Designing a Minibinder for V-ATPase Subunit F

How does a small helical protein cover a patch of greasy side chains while accommodating the polar groups around it? That is the chemical problem posed by subunit F of the V-type H+-transporting ATPase, whose site combines nonpolar helix and strand residues with prolines, a tyrosine and an arginine.

Target sequence: MRIVAIGSRVFTTSFQLGGVEGLKVDISLEALTEINKLIEKNDVGLILLSDDIAKDIQKKLIEIRAKTPIPLIFELPTPGSKKKKIDYRALFNQSLGV

Starting binder sequence: SIAKFRLLAFLLRMIAKGNKKKIKELKKEVGEEEEDMFEHIEDTYQEIKDLLEELEDGDDDILIEIVKKILDLVYDIADLVVVLENN

Here is the predicted structure of the unmutated complex.
Amino acid sequence: MRIVAIGSRVFTTSFQLGGVEGLKVDISLEALTEINKLIEKNDVGLILLSDDIAKDIQKKLIEIRAKTPIPLIFELPTPGSKKKKIDYRALFNQSLGV
Amino acid sequence: SIAKFRLLAFLLRMIAKGNKKKIKELKKEVGEEEEDMFEHIEDTYQEIKDLLEELEDGDDDILIEIVKKILDLVYDIADLVVVLENN
Repeated sequence: MRIVAIGSRVFTTSFQLGGVEGLKVDISLEALTEINKLIEKNDVGLILLSDDIAKDIQKKLIEIRAKTPIPLIFELPTPGSKKKKIDYRALFNQSLGV
Repeated sequence: SIAKFRLLAFLLRMIAKGNKKKIKELKKEVGEEEEDMFEHIEDTYQEIKDLLEELEDGDDDILIEIVKKILDLVYDIADLVVVLENN
């Protein structure tokens, strides 16, 4: 099972250097297309999605999480943005479900 | 669910295993000026491995700590990526 990071070049490069495969996207519609492809291929266990991309497709992400238990989806801040505090408990609960 | 817990734990173990090569390559590119940061990165990797050895099924607090440390690590790496791009 694979881990795939989806986001801007800085987002994907940072995760690639951490050992995670990256898919660069410029807009939220591209991200949704790639997520649906990854779900269909069924070989990805975790998607790391930049939050600037995720904010525009929240309704679709809710639907995907409800219908598709795998892959897990983490919505994460883009590196270099203003320092955001990550609520790690909320991230865990959102991604692992109930 | 315990199945999702175990999947995440497995994937985080994969991340912890694969990072050393890429960090070595990054260190070579950035140079020794950032040695304190690379020492911190190495220490964080060791902390992640130690937590993974302690992890038991259903121990959400330890799994969340591992996620936190992996993300802290990636954001530290991102700072180095920004340094490279500005040089």

Every structure and outcome here is a prediction, with no measured affinity behind it. The binder meets the target through its first and third helices. Each design makes one edit to the parent sequence, meaning the best binder so far, and is compared with it.

Q: What happens with L71K, in the binder's third helix?

A: The modelled interface deteriorates sharply. The leucine rests against target F15, L76 and Y88, whereas the lysine variant cannot be placed with confidence. In this parent sequence, a charge may be hard to accommodate among those nonpolar groups. Leucine stays.

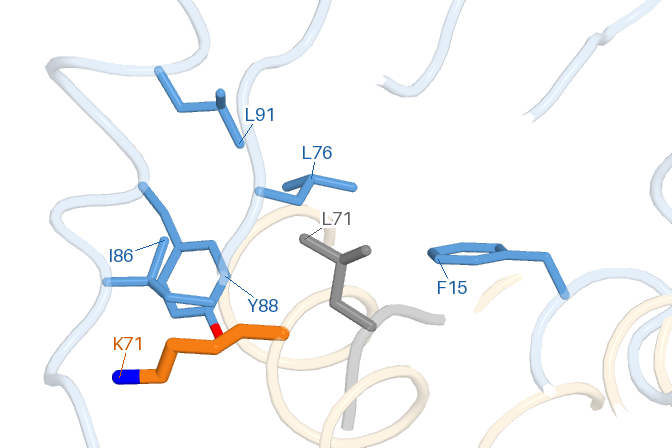
L71K laid onto the earlier pose near target F15, L76 and Y88, with the old side chain gray, the new one orange and target residues blue. Throughout, dashed lines are the polar contacts of just the one model drawn; the text goes by what most predictions agree on, which may be fewer bonds.

Q: What does A78I do, further along that helix?

A: The modelled interface is about the same. Isoleucine keeps alanine's contact with target P79 and also reaches S14, but binder N19 and K22 lose touch with target G18 and L17. Gain and loss may cancel, and the edit is dropped.

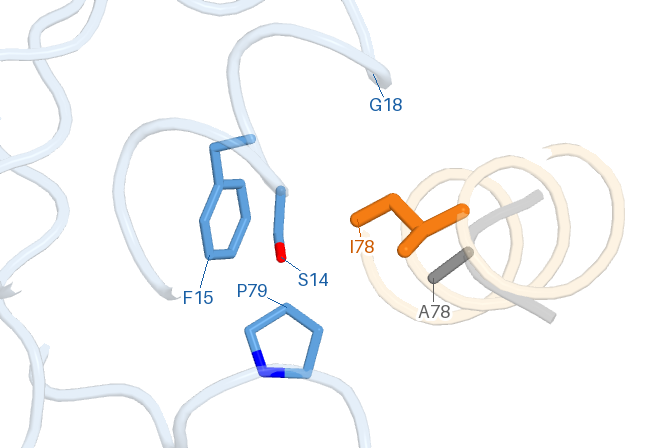
A78I near target S14 and P79, with the old binder laid onto the new pose.

Q: How does L11A fare in the first helix?

A: The modelled interface changes little. Alanine still touches target I3 and L46 but gives up M1 and G45. Binder F10 and M14 pick up target M1 and I3, perhaps compensating for the smaller side chain. Leucine is retained.

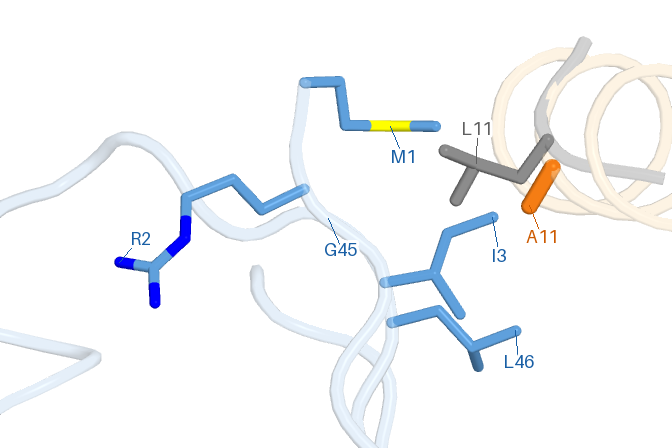
L11A with target M1, I3, G45 and L46.

Q: What follows from N19L, in the same helix?

A: The modelled interface improves greatly. Both side chains lie against target G18. Glycine has no side chain to cover its backbone, and leucine may suit that surface better than an amide that must shed water. Contacts elsewhere are both gained and lost, so this is an inference. N19L joins the parent sequence.

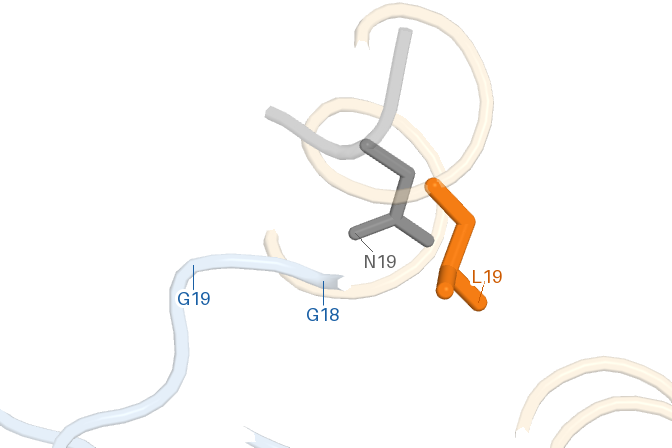
N19L with target G18 and G19.

Q: What about I64M, in the third helix?

A: The modelled interface holds steady. Methionine meets target Y88, R89 and F92 just as isoleucine does, suggesting that either nonpolar shape can serve. Isoleucine stays.

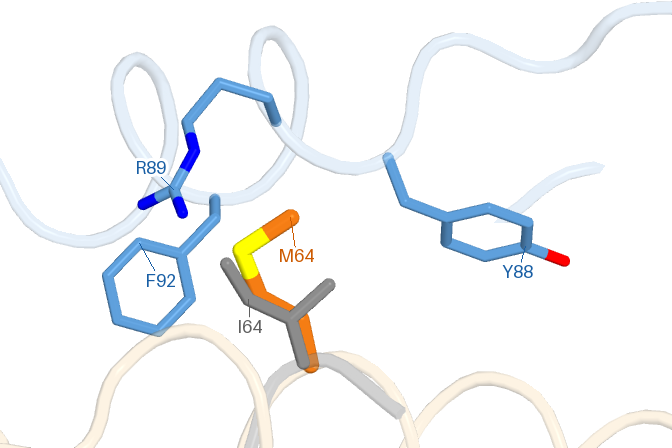
I64M with target Y88, R89 and F92.

Q: What is the effect of L8R, in the first helix?

A: The modelled interface deteriorates severely. Leucine nestles among target L46, L72, F74 and F92, and with arginine no reliable arrangement of the complex emerges. Those residues offer no acidic partner for a positive charge, a likely cause. The edit is discarded.

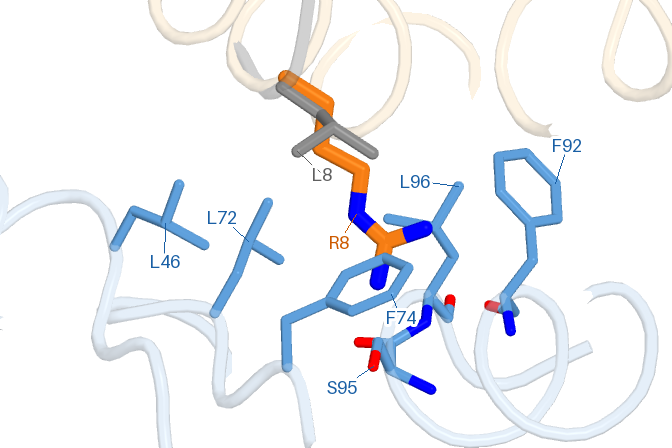
L8R laid onto the earlier pose, with target L46, L72, F74 and F92.

Q: And L7W, one position earlier?

A: Here the modelled interface deteriorates. Tryptophan keeps leucine's contacts with target M1, G45, I70 and L72 and adds a hydrogen bond to the G45 backbone, while binder I77 loses target L17. The bulky ring may disturb how the binder sits, despite the added bond. Leucine remains.

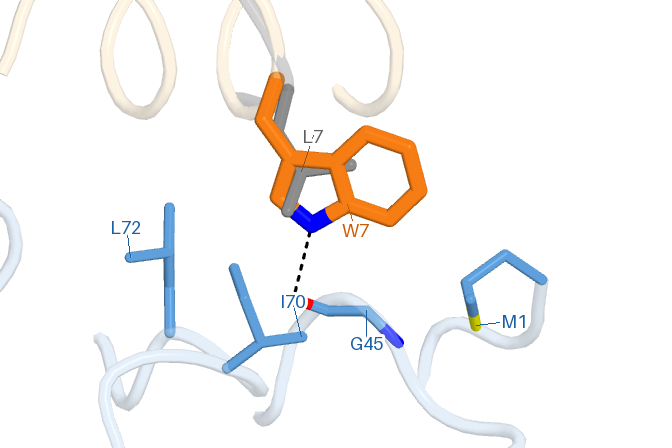
L7W with target M1, G45, I70 and L72.

Q: What comes of I77T, in the third helix?

A: The modelled interface improves. Isoleucine and threonine both touch target L17, so the contacts do not explain the gain. Threonine preserves the branched shape in a smaller, more polar form, which might suit this spot. I77T is carried forward alongside N19L.

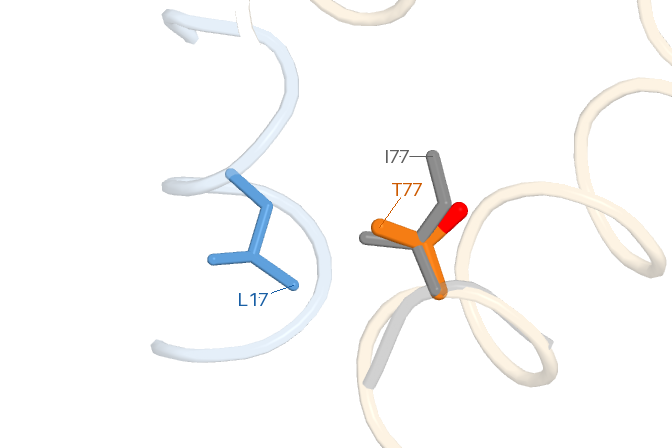
I77T with target L17.

Q: Does K68R, in the same helix, make a difference?

A: The modelled interface stays roughly level. Both long, basic side chains lie against target Y88, and contacts elsewhere reshuffle with no net benefit. Lysine is kept.

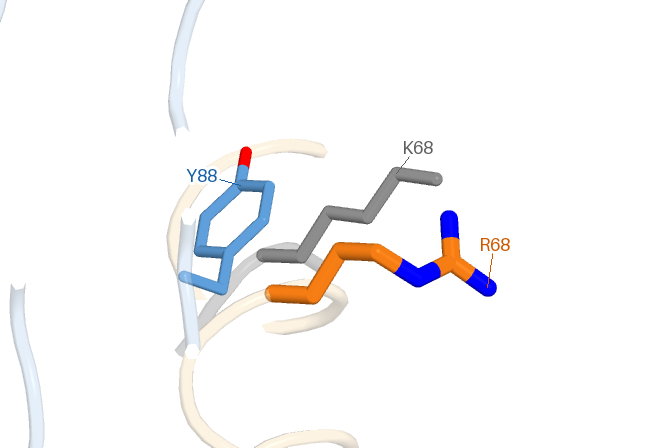
K68R with target Y88.

Q: What happens when L19N restores the starting residue?

A: The modelled interface deteriorates markedly. Asparagine still touches target G18, but binder I15 loses target V20, among other rearrangements. A hydrogen bond from binder D72 to target Y88 returns without rescuing the design. This supports a preference for a nonpolar residue here, and L19 stays.

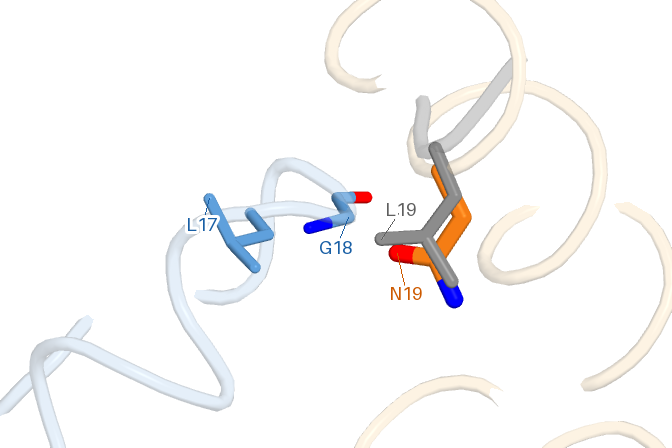
L19N with target L17 and G18.

Q: How does L71K fare in a parent sequence carrying N19L and I77T?

A: This time the modelled interface improves. Lysine gives up leucine's contacts with target F15 and L76, keeps P77 and Y88, and forms a hydrogen bond to Y88. Binder Y75 now reaches target F15.

The same edit was very damaging in the starting binder. Perhaps the intervening edits steady the complex enough for lysine to find its polar partner, though neither is isolated as the cause. L71K enters the parent sequence.

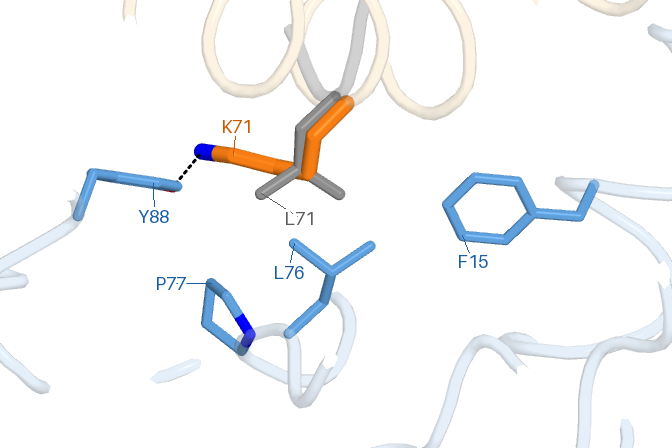
L71K with target F15, L76, P77 and Y88.

Q: What does D61N do, early in the third helix?

A: The modelled interface is essentially unchanged. The salt bridge to target R89 becomes a hydrogen bond, and binder D60 takes over the charge pairing. The neighbouring acid appears to cover the loss. D61 is retained.

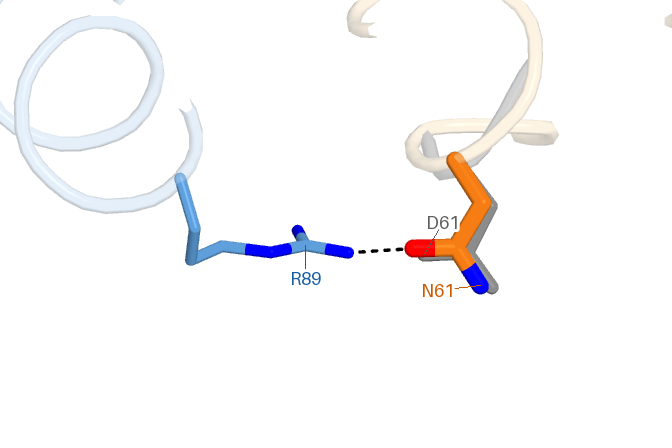
D61N with target R89.

Q: What about K68H?

A: The modelled interface hardly moves. Histidine sits against target Y88, as lysine and arginine do, so this position seems to accept varied polar shapes. The parent sequence keeps lysine.

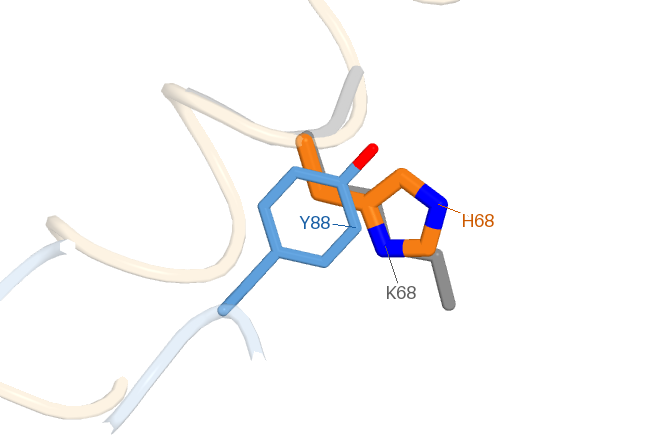
K68H with target Y88.

Q: How does L8H turn out?

A: The modelled interface deteriorates steeply. In this parent sequence, leucine touches target L46, F74 and F92. Histidine keeps F74 and meets L72, but loses L46 and F92. Together with arginine, it suggests that this greasy patch resists polar groups even when they need not be charged. L8 stays.

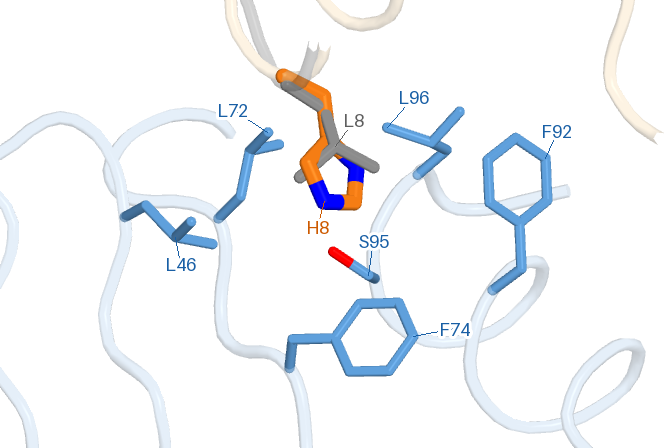
L8H with target L46, L72, F74 and F92.

Q: What does L19N do now that the binder has K71?

A: Once more, the modelled interface deteriorates greatly. Leucine's contact with target G18 goes, and asparagine finds no lasting partner. The binder shifts, with its K4 losing target L72 and L96 and its L7 losing target G45. L19 seems to help seat the whole helix, and it is kept.

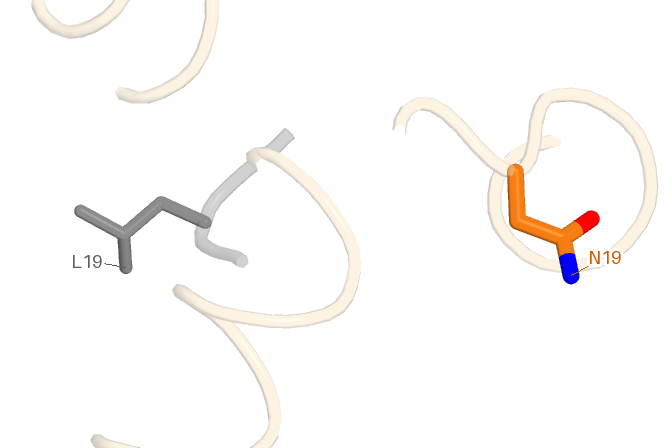
L19N, with the old binder laid onto the new pose and no target residue close enough to draw.

Q: What results from V67A, in the third helix?

A: The modelled interface is much as before. Alanine still reaches target F74, and binder L8 gains target L72. A methyl group appears sufficient here, but brings no advantage, so valine remains.

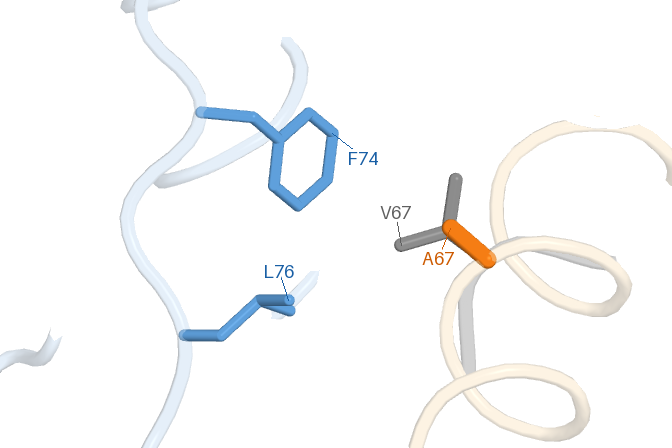
V67A with target F74 and L76.

Q: And K22R, in the first helix?

A: The modelled interface shows no real change. Either side chain lies against target L17, presumably through its hydrocarbon stem. Binder L19 also gains a contact with that target leucine, to no clear benefit. The edit is set aside.

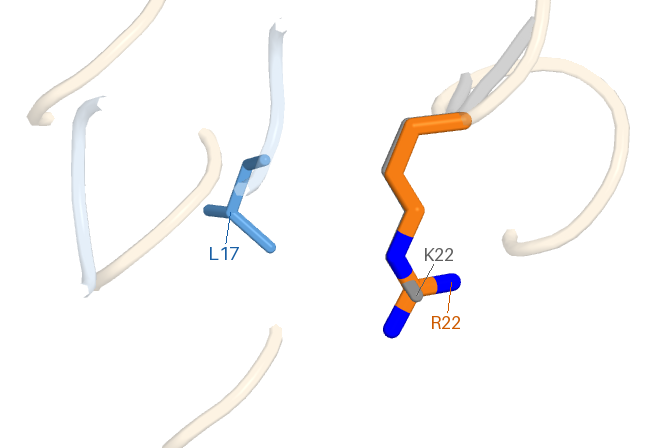
K22R with target L17.

Q: What does F5Y bring, near the start of that helix?

A: The modelled interface remains comparable. Phenylalanine only grazes target F92 and L96, while tyrosine settles against F92. The position seems peripheral enough to tolerate a hydroxyl. Phenylalanine stays.

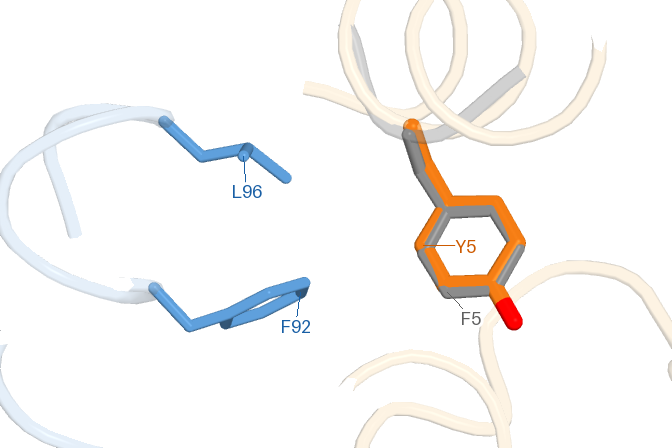
F5Y with target F92 and L96.

Q: What is the outcome of I64D?

A: The modelled interface deteriorates. Aspartate forms a salt bridge with target R89 and still touches F92, but loses isoleucine's contact with Y88. Binder L8 and D60 also lose target F74 and F92, respectively. Since methionine is tolerated, nonpolar coverage probably matters more here than another charge pair. The edit is not kept.

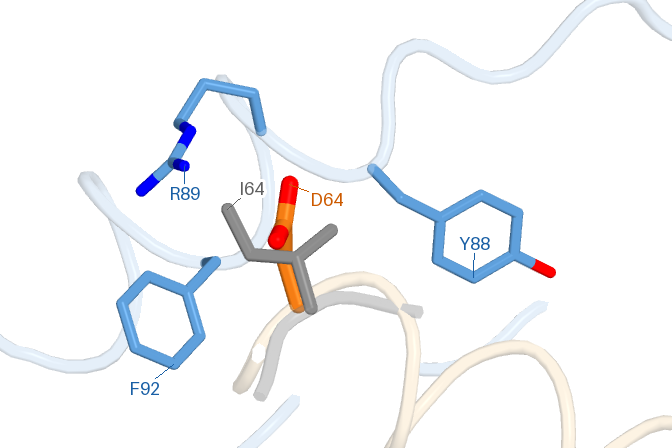
I64D with target Y88, R89 and F92.

The best design overall carries N19L, I77T and L71K. Its modelled interface improves greatly on the starting one and is predicted with confidence.

Final binder sequence: SIAKFRLLAFLLRMIAKGLKKKIKELKKEVGEEEEDMFEHIEDTYQEIKDLLEELEDGDDDILIEIVKKIKDLVYDTADLVVVLENN

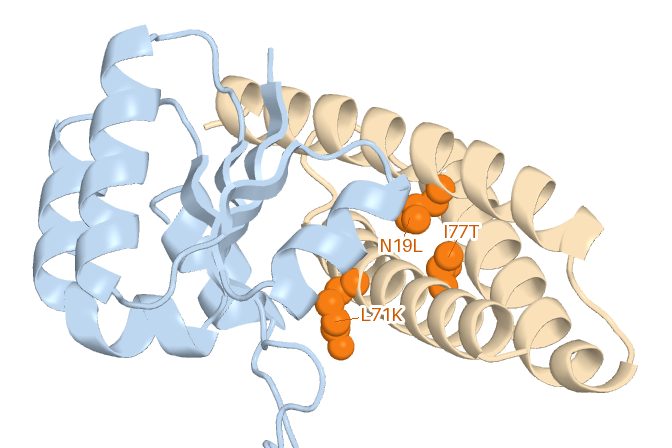
The final complex, with the target pale blue, the binder pale orange and side chains that differ from the start shown as orange spheres.

So what does this target want from a binder? The predictions most strongly favor leucine at binder position 8, against target L46, F74 and F92, and at position 19, over target G18. They also favor leucine over tryptophan at binder position 7, and a nonpolar residue such as isoleucine or methionine at 64, against target Y88 and F92.

Polar groups have specific places. The predictions favor threonine at binder position 77, beside target L17, and lysine at 71, hydrogen-bonded to target Y88, although that lysine helps only with L19 and T77 already present. Target R89 pairs with an acid at binder position 60 or 61. Binder positions 5, 11, 22, 67, 68 and 78 tolerate the alternatives tried.

The predictions argue against arginine or histidine at binder position 8, asparagine at 19, tryptophan at 7 and aspartate at 64. On this surface they favor preserving the nonpolar fit, since an added hydrogen bond or salt bridge does not by itself make a better design.